Minibinder variants against a GTP pyrophosphokinase

The target is GTP pyrophosphokinase from Mogibacterium.

Target sequence: MDQIQLAQQICQEAHYEQLDKAGKPYYLHPFAVADMCETEEEKVVAYLHDVLEDGEYDEVYLRMCGFSDKVVEAVKALTKDLDEDYMQYIDKISLNKLATSVKLADLSHNMDIRRIEHPDAEDYARVEKYRAAMKRLLQGNAN

Starting binder sequence: SDANLPGGHGQRKGESLIERALRLMRAFDRAVAVFNKVLEEAGEDTPENMARADREAEEVFKYYFQ

Modelled complex:
Amino acid sequence: MDQIQLAQQICQEAHYEQLDKAGKPYYLHPFAVADMCETEEEKVVAYLHDVLEDGEYDEVYLRMCGFSDKVVEAVKALTKDLDEDYMQYIDKISLNKLATSVKLADLSHNMDIRRIEHPDAEDYARVEKYRAAMKRLLQGNAN
Amino acid sequence: SDANLPGGHGQRKGESLIERALRLMRAFDRAVAVFNKVLEEAGEDTPENMARADREAEEVFKYYFQ
Repeated sequence: MDQIQLAQQICQEAHYEQLDKAGKPYYLHPFAVADMCETEEEKVVAYLHDVLEDGEYDEVYLRMCGFSDKVVEAVKALTKDLDEDYMQYIDKISLNKLATSVKLADLSHNMDIRRIEHPDAEDYARVEKYRAAMKRLLQGNAN
Repeated sequence: SDANLPGGHGQRKGESLIERALRLMRAFDRAVAVFNKVLEEAGEDTPENMARADREAEEVFKYYFQ
């Protein structure tokens, strides 16, 4: 079974009918993130990186689909708990090399202000948060 | 690796993910500096001033991240 095709299917199923702020299908985001990644493992993790957020999909399901422990642990690292401080979440990601690579792609996609139609002050503040996260990951990755 | 990645606008060949992230951060820093300068010179954060600051920041971002 092609792991890329499987991850794409789960991505589209998990984000079924979900829209972004511009009213476009949300699954386009993980697809764009995957396109920036190089390795198969990075692409698989990118397709799946937001799948666990709603609680409808869990790590047991992903393991049953045949994804490796390495892939599943990276997806878990990329999943922010509701009560988790954002920079603590970024520090958690920095401890996982596969998750770090995917998060840099995720942040690069989110930081591209050209994607945001008519960005407002909240959009700029959110992008500043992403910049701070990216800087932290790049410094932590130098460890 | 595909030199013409979907979702990327004329992205640089052979550029690593880290190199792209650094280039993006520099472009964003330049854009934010322009945004803040426009608002400082205007003296108020009215919707019109915010829209102008945004347009000028986006032009700078495009220039440095293309």

Every structure and binding outcome described here is a computed prediction, not a measurement.

Step 1 makes R20→Y in the binder's first helix, and the variant ranks higher than the start. Arginine rests against target M36; tyrosine keeps that contact and also reaches target S108, so a ring may cover this surface better. The binder's loop also engages, with G8 and H9 hydrogen-bonding to target H109 and D35 respectively, although some packing is lost elsewhere. This becomes the current lead.

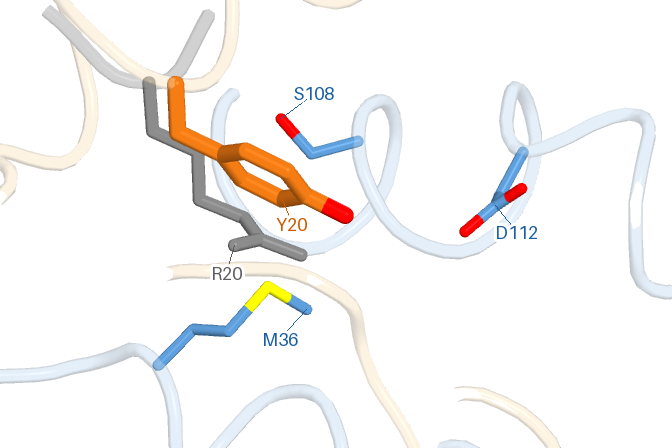
R20→Y beside target M36, S108 and D112, with the old side chain in gray, the new one in orange and target residues in blue. Here and below, any dashes link polar atoms that lie close in one sampled model; the text counts only contacts that most of the models share.

Step 2, D2→L near the binder's N-terminus, underperforms the current lead in silico and is dropped. This loop aspartate has no consistent partner on the target, and the leucine variant cannot be placed reliably, so the contacts do not explain the result.

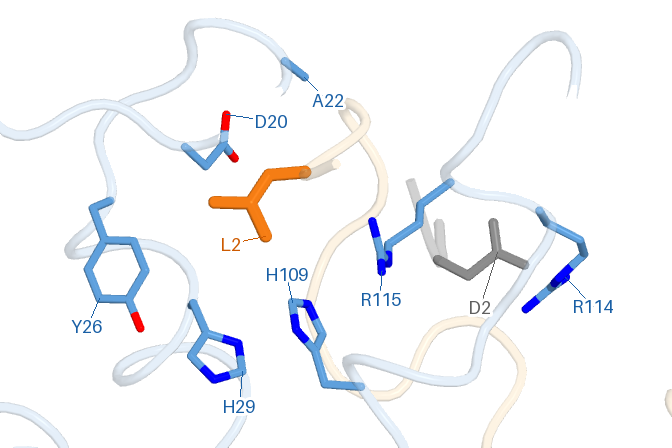
D2→L laid onto the current lead's pose, with target residues including Y26, H29, H109 and R115.

In step 3, M25→R in helix 1 is predicted to destabilize the complex greatly. Methionine lies against target M111, R131 and M134, whereas arginine leaves the binding geometry uncertain. A positive charge probably fits poorly between two methionines and another arginine. M25 stays.

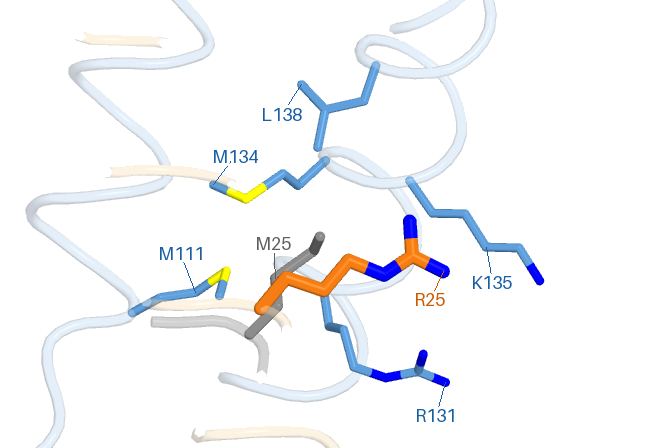
M25→R among target M111, R131, M134, K135 and L138.

Step 4 tries L24→E, which ranks far lower than the current lead. This helix 1 leucine sits against target S108 and D112, and no dependable pose emerges with glutamate. The likely costs are burying a carboxylate and bringing it close to the negative charge of D112. Leucine is retained.

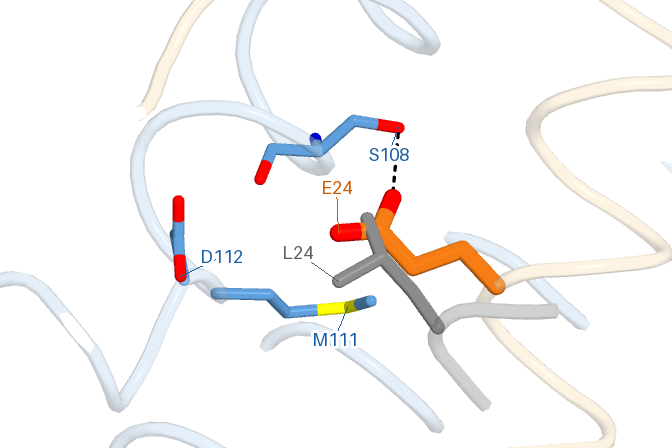
L24→E with target S108, M111 and D112.

The mutation in step 5 is G10→A, in the binder's loop, and it ranks lower. Glycine grazes target D112 and R114, while alanine brushes only R114. Binder L5 and P6 gain contacts with target H109 and K24, which suggests that the added methyl shifts the loop, but the contacts give no clear reason for the decline. The current lead keeps glycine.

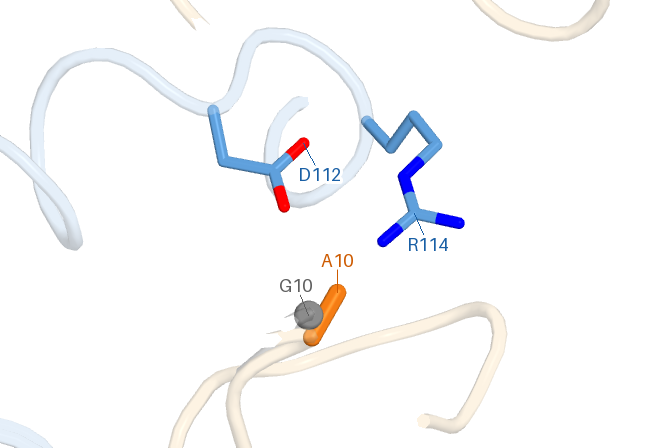
G10→A near target D112 and R114.

With M25→I, step 6 underperforms in silico. Isoleucine keeps methionine's contacts with target M111 and M134 but loses R131, and binder helix 2 gives up packing against target P119 and D120. A hydrophobic replacement costs less than arginine does, yet the shorter, branched chain seems to lack the necessary reach. It is not carried forward.

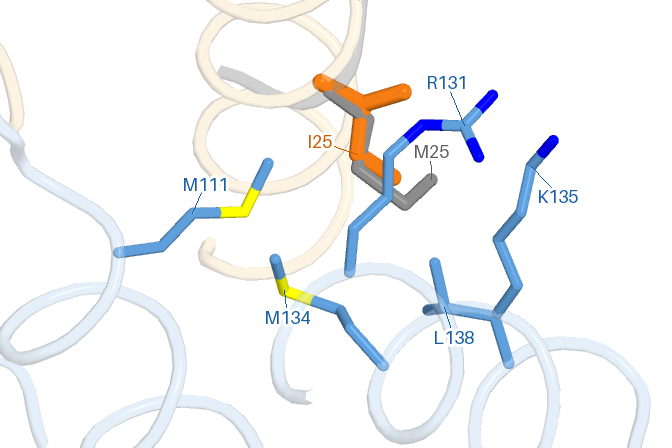
M25→I alongside target M111, R131 and M134.

Step 7 introduces Q11→R in the loop and is predicted to destabilize the complex. Glutamine only skims target M36, while arginine hydrogen-bonds to that residue's backbone and forms a salt bridge with target E38. However, the backbone hydrogen bond from binder G8 to target H109 disappears, a loss that may outweigh these gains. Q11 remains.

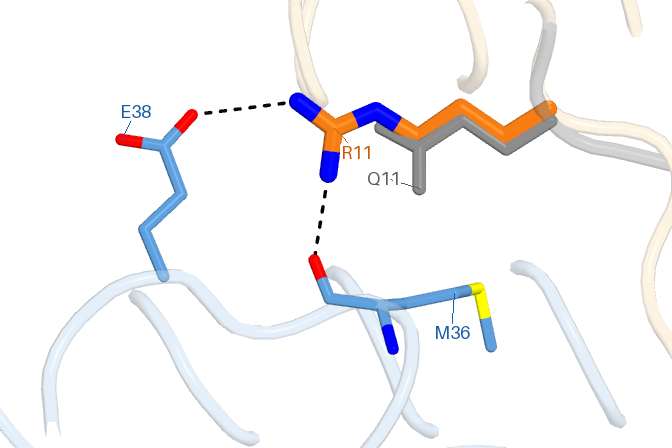
Q11→R with target M36 and E38.

In step 8, F28→L in helix 1 ranks about level with the current lead. Phenylalanine spans target M111, Y124, V127, E128 and R131; leucine reaches just V127 and R131. Binder L24 picks up target M111, perhaps compensating. A smaller hydrophobic side chain appears tolerable but brings no advantage, so F28 stays.

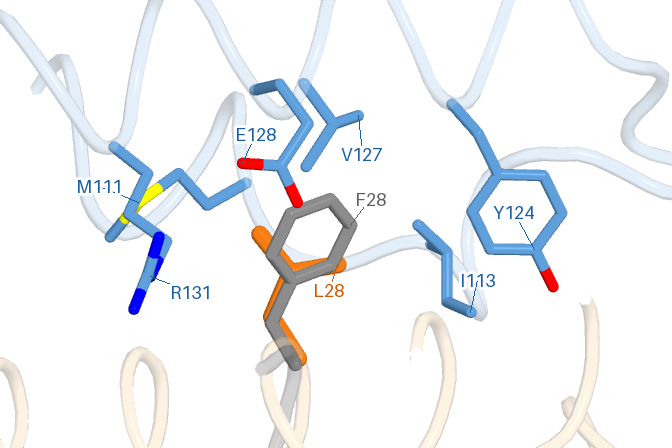
F28→L amid target M111, I113, Y124, V127, E128 and R131.

Step 9, F35→R further along helix 1, outperforms the current lead in silico by a wide margin. Arginine preserves the contact with target Y124 and adds A121. Binder M25 now reaches target K135, F28 reaches target I113, and D54 moves from target P119 to D120. Arginine may suit this spot because its long stem can pack while its charged tip stays solvated near an acidic loop, though no salt bridge appears. The current lead now carries R20→Y and F35→R.

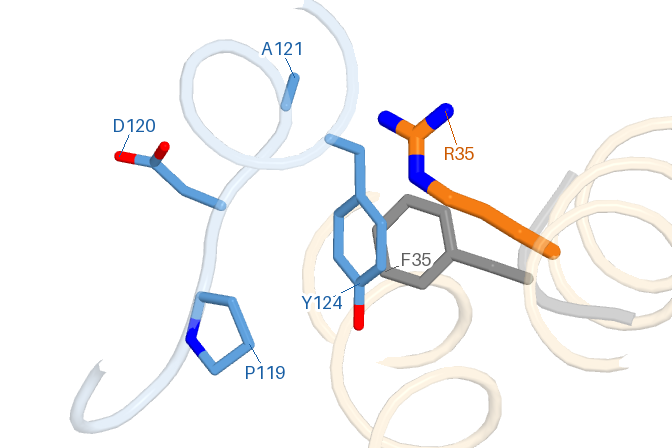
F35→R beside target P119, D120, A121 and Y124.

Step 10 makes L17→F early in helix 1, and the variant ranks far lower. Leucine fits against target L104 and A105, but with phenylalanine the binder has no trustworthy placement. The rigid ring is probably too bulky for this close approach between helices, and the mutation is dropped.

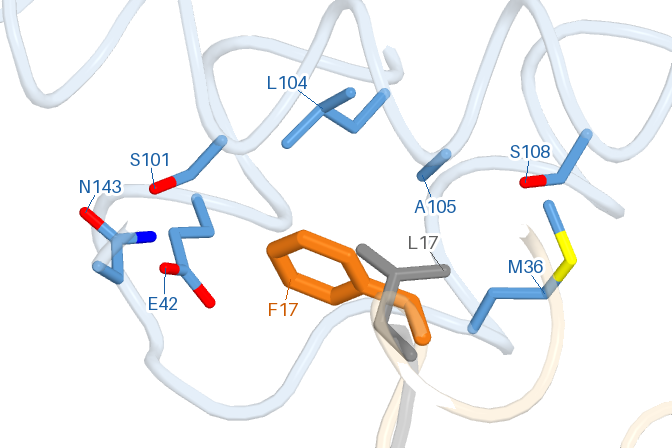
L17→F with target residues including S101, L104, A105 and S108.

For L24→Q, in step 11, the prediction is a strongly destabilized complex. Leucine touches target S108 and D112; glutamine loses D112 but hydrogen-bonds to both the side chain and backbone of S108. Binder F28 and D29 also lose packing against target I113 and R131. Together with the glutamate result, this suggests that position 24 needs a nonpolar side chain, even when a polar one finds partners. L24 is kept.

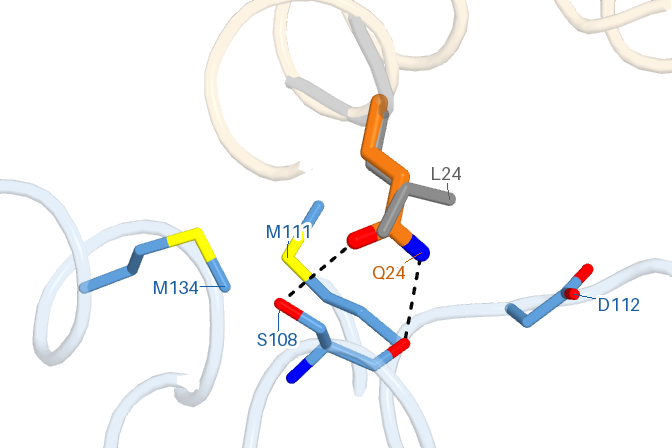
L24→Q among target S108, M111, D112 and M134.

Step 12 tests Q11→E, which underperforms in silico. Glutamine's light contact with target M36 gives way to no lasting contact, and binder G8 again loses its hydrogen bond to target H109. Opposite charges thus share the same loss, pointing to a disturbed loop more than a preference for either sign. The current lead is unchanged.

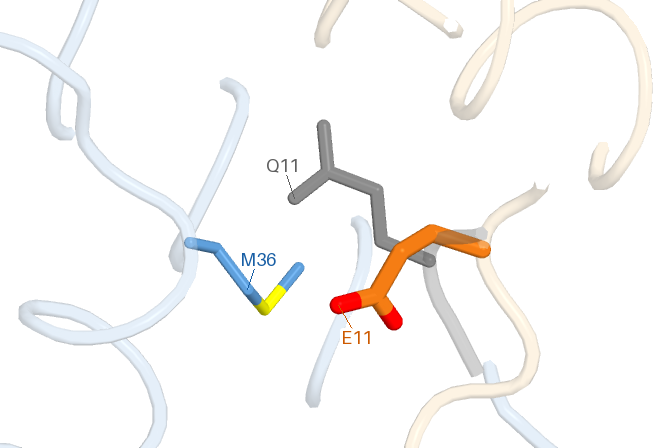
Q11→E and target M36.

In step 13, the loop mutation H9→Y ranks far below the current lead. Histidine hydrogen-bonds to target D35 and lies against D35 and M36. Tyrosine leaves both for target R114, and the bond between binder G8 and target H109 is lost too. The compact histidine probably anchors the loop in a way the larger ring cannot, and it is retained.

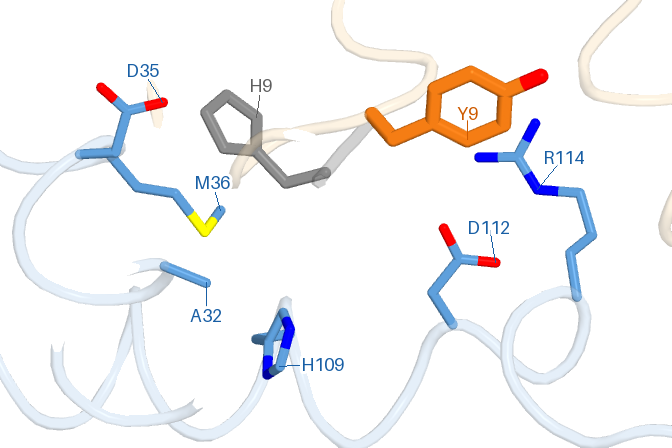
H9→Y with target A32, D35, M36, H109, D112 and R114.

F28→K, at step 14, is predicted to destabilize the complex severely. In the current lead the ring covers target M111, I113, V127, E128 and R131, while the lysine variant yields no reliable arrangement. Since leucine is tolerated here, the likely problem is a charge in a largely nonpolar site, more than the loss of aromaticity. The mutation is discarded.

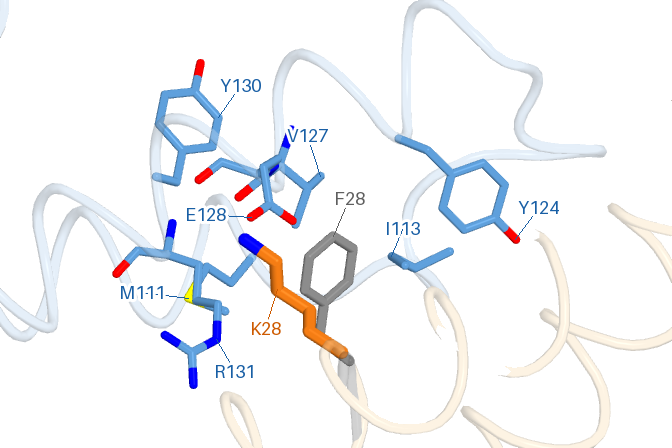
F28→K laid onto the current lead's pose, with target residues including M111, I113, V127 and R131.

Step 15 makes F65→A at the end of helix 2 and ranks higher. Alanine still touches target R114, as phenylalanine does, and binder Y20 gains a hydrogen bond to target D112. Removing the ring may let this region settle, even though binder R23 comes close to the like charge of target R114. The mutation joins the current lead.

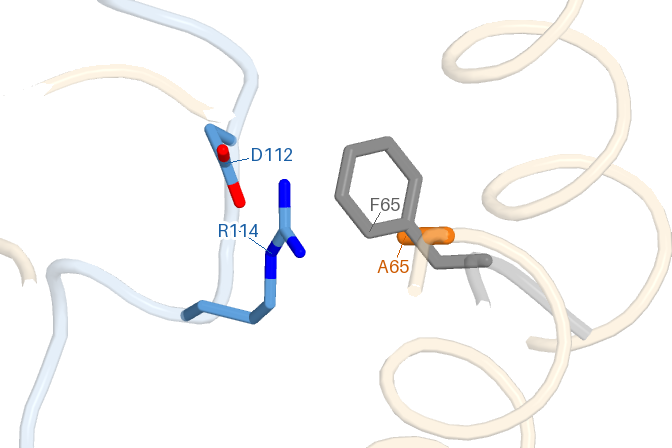
F65→A near target D112 and R114.

Step 16, F61→I one turn earlier in helix 2, underperforms heavily in silico. Phenylalanine lies along target D112, I113 and R114; isoleucine trades D112 for Y124. Binder F28 loses target I113 and binder D54 loses its backbone hydrogen bond to target Y124, while binder E58 gains hydrogen bonds to target H118. The flat ring may hold this target loop in an arrangement that a branched chain cannot support. F61 stays.

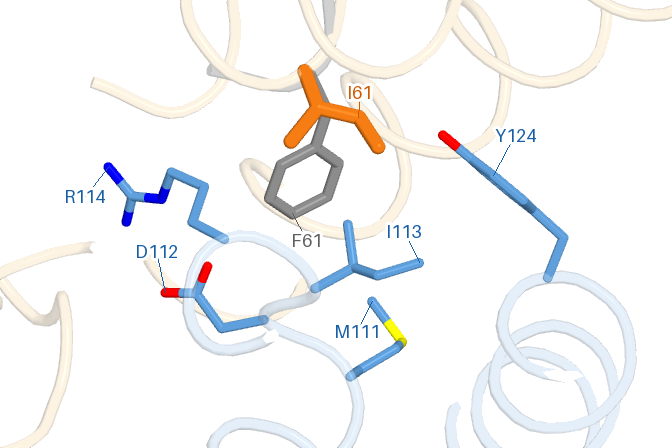
F61→I alongside target M111, D112, I113, R114 and Y124.

The best design overall is that of step 15, combining R20→Y, F35→R and F65→A. It ranks far higher than the start, and its interface is predicted with confidence.

Final binder sequence: SDANLPGGHGQRKGESLIEYALRLMRAFDRAVAVRNKVLEEAGEDTPENMARADREAEEVFKYYAQ

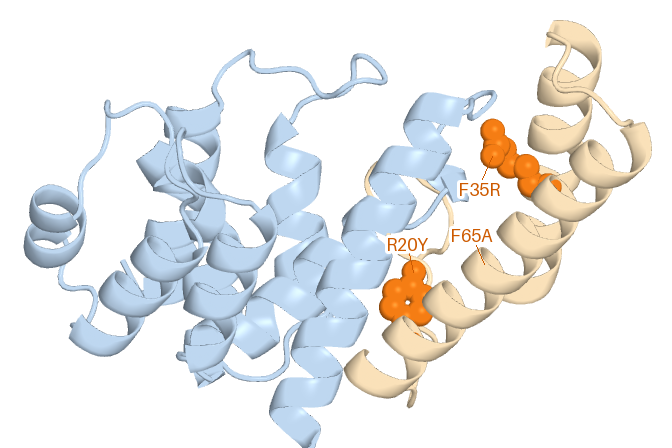
The final complex, with the target in pale blue, the binder in pale orange and the side chains changed from the start as orange spheres.

Against this target, the predictions favor a nonpolar face on binder helix 1. That means leucine at 17 against target L104 and A105, leucine at 24 against S108 and M111, a long, flexible methionine at 25 against M111, R131 and M134, and phenylalanine or leucine at 28 against V127 and R131. Around that face they favor tyrosine at 20, reaching target M36, S108 and D112, and arginine at 35 beside target A121 and Y124. On helix 2, they prefer phenylalanine at 61 along the target loop from D112 to R114, and a small alanine at 65. The binder's own loop fares best with H9 bonded to target D35, the G8 backbone bonded to target H109, and D2, G10 and Q11 left in place.

The predictions disfavor charged or polar replacements on the nonpolar face, larger rings at binder positions 9 and 17, isoleucine at 25 or 61, and new hydrogen bonds or salt bridges that come at the expense of existing packing or the loop's anchors.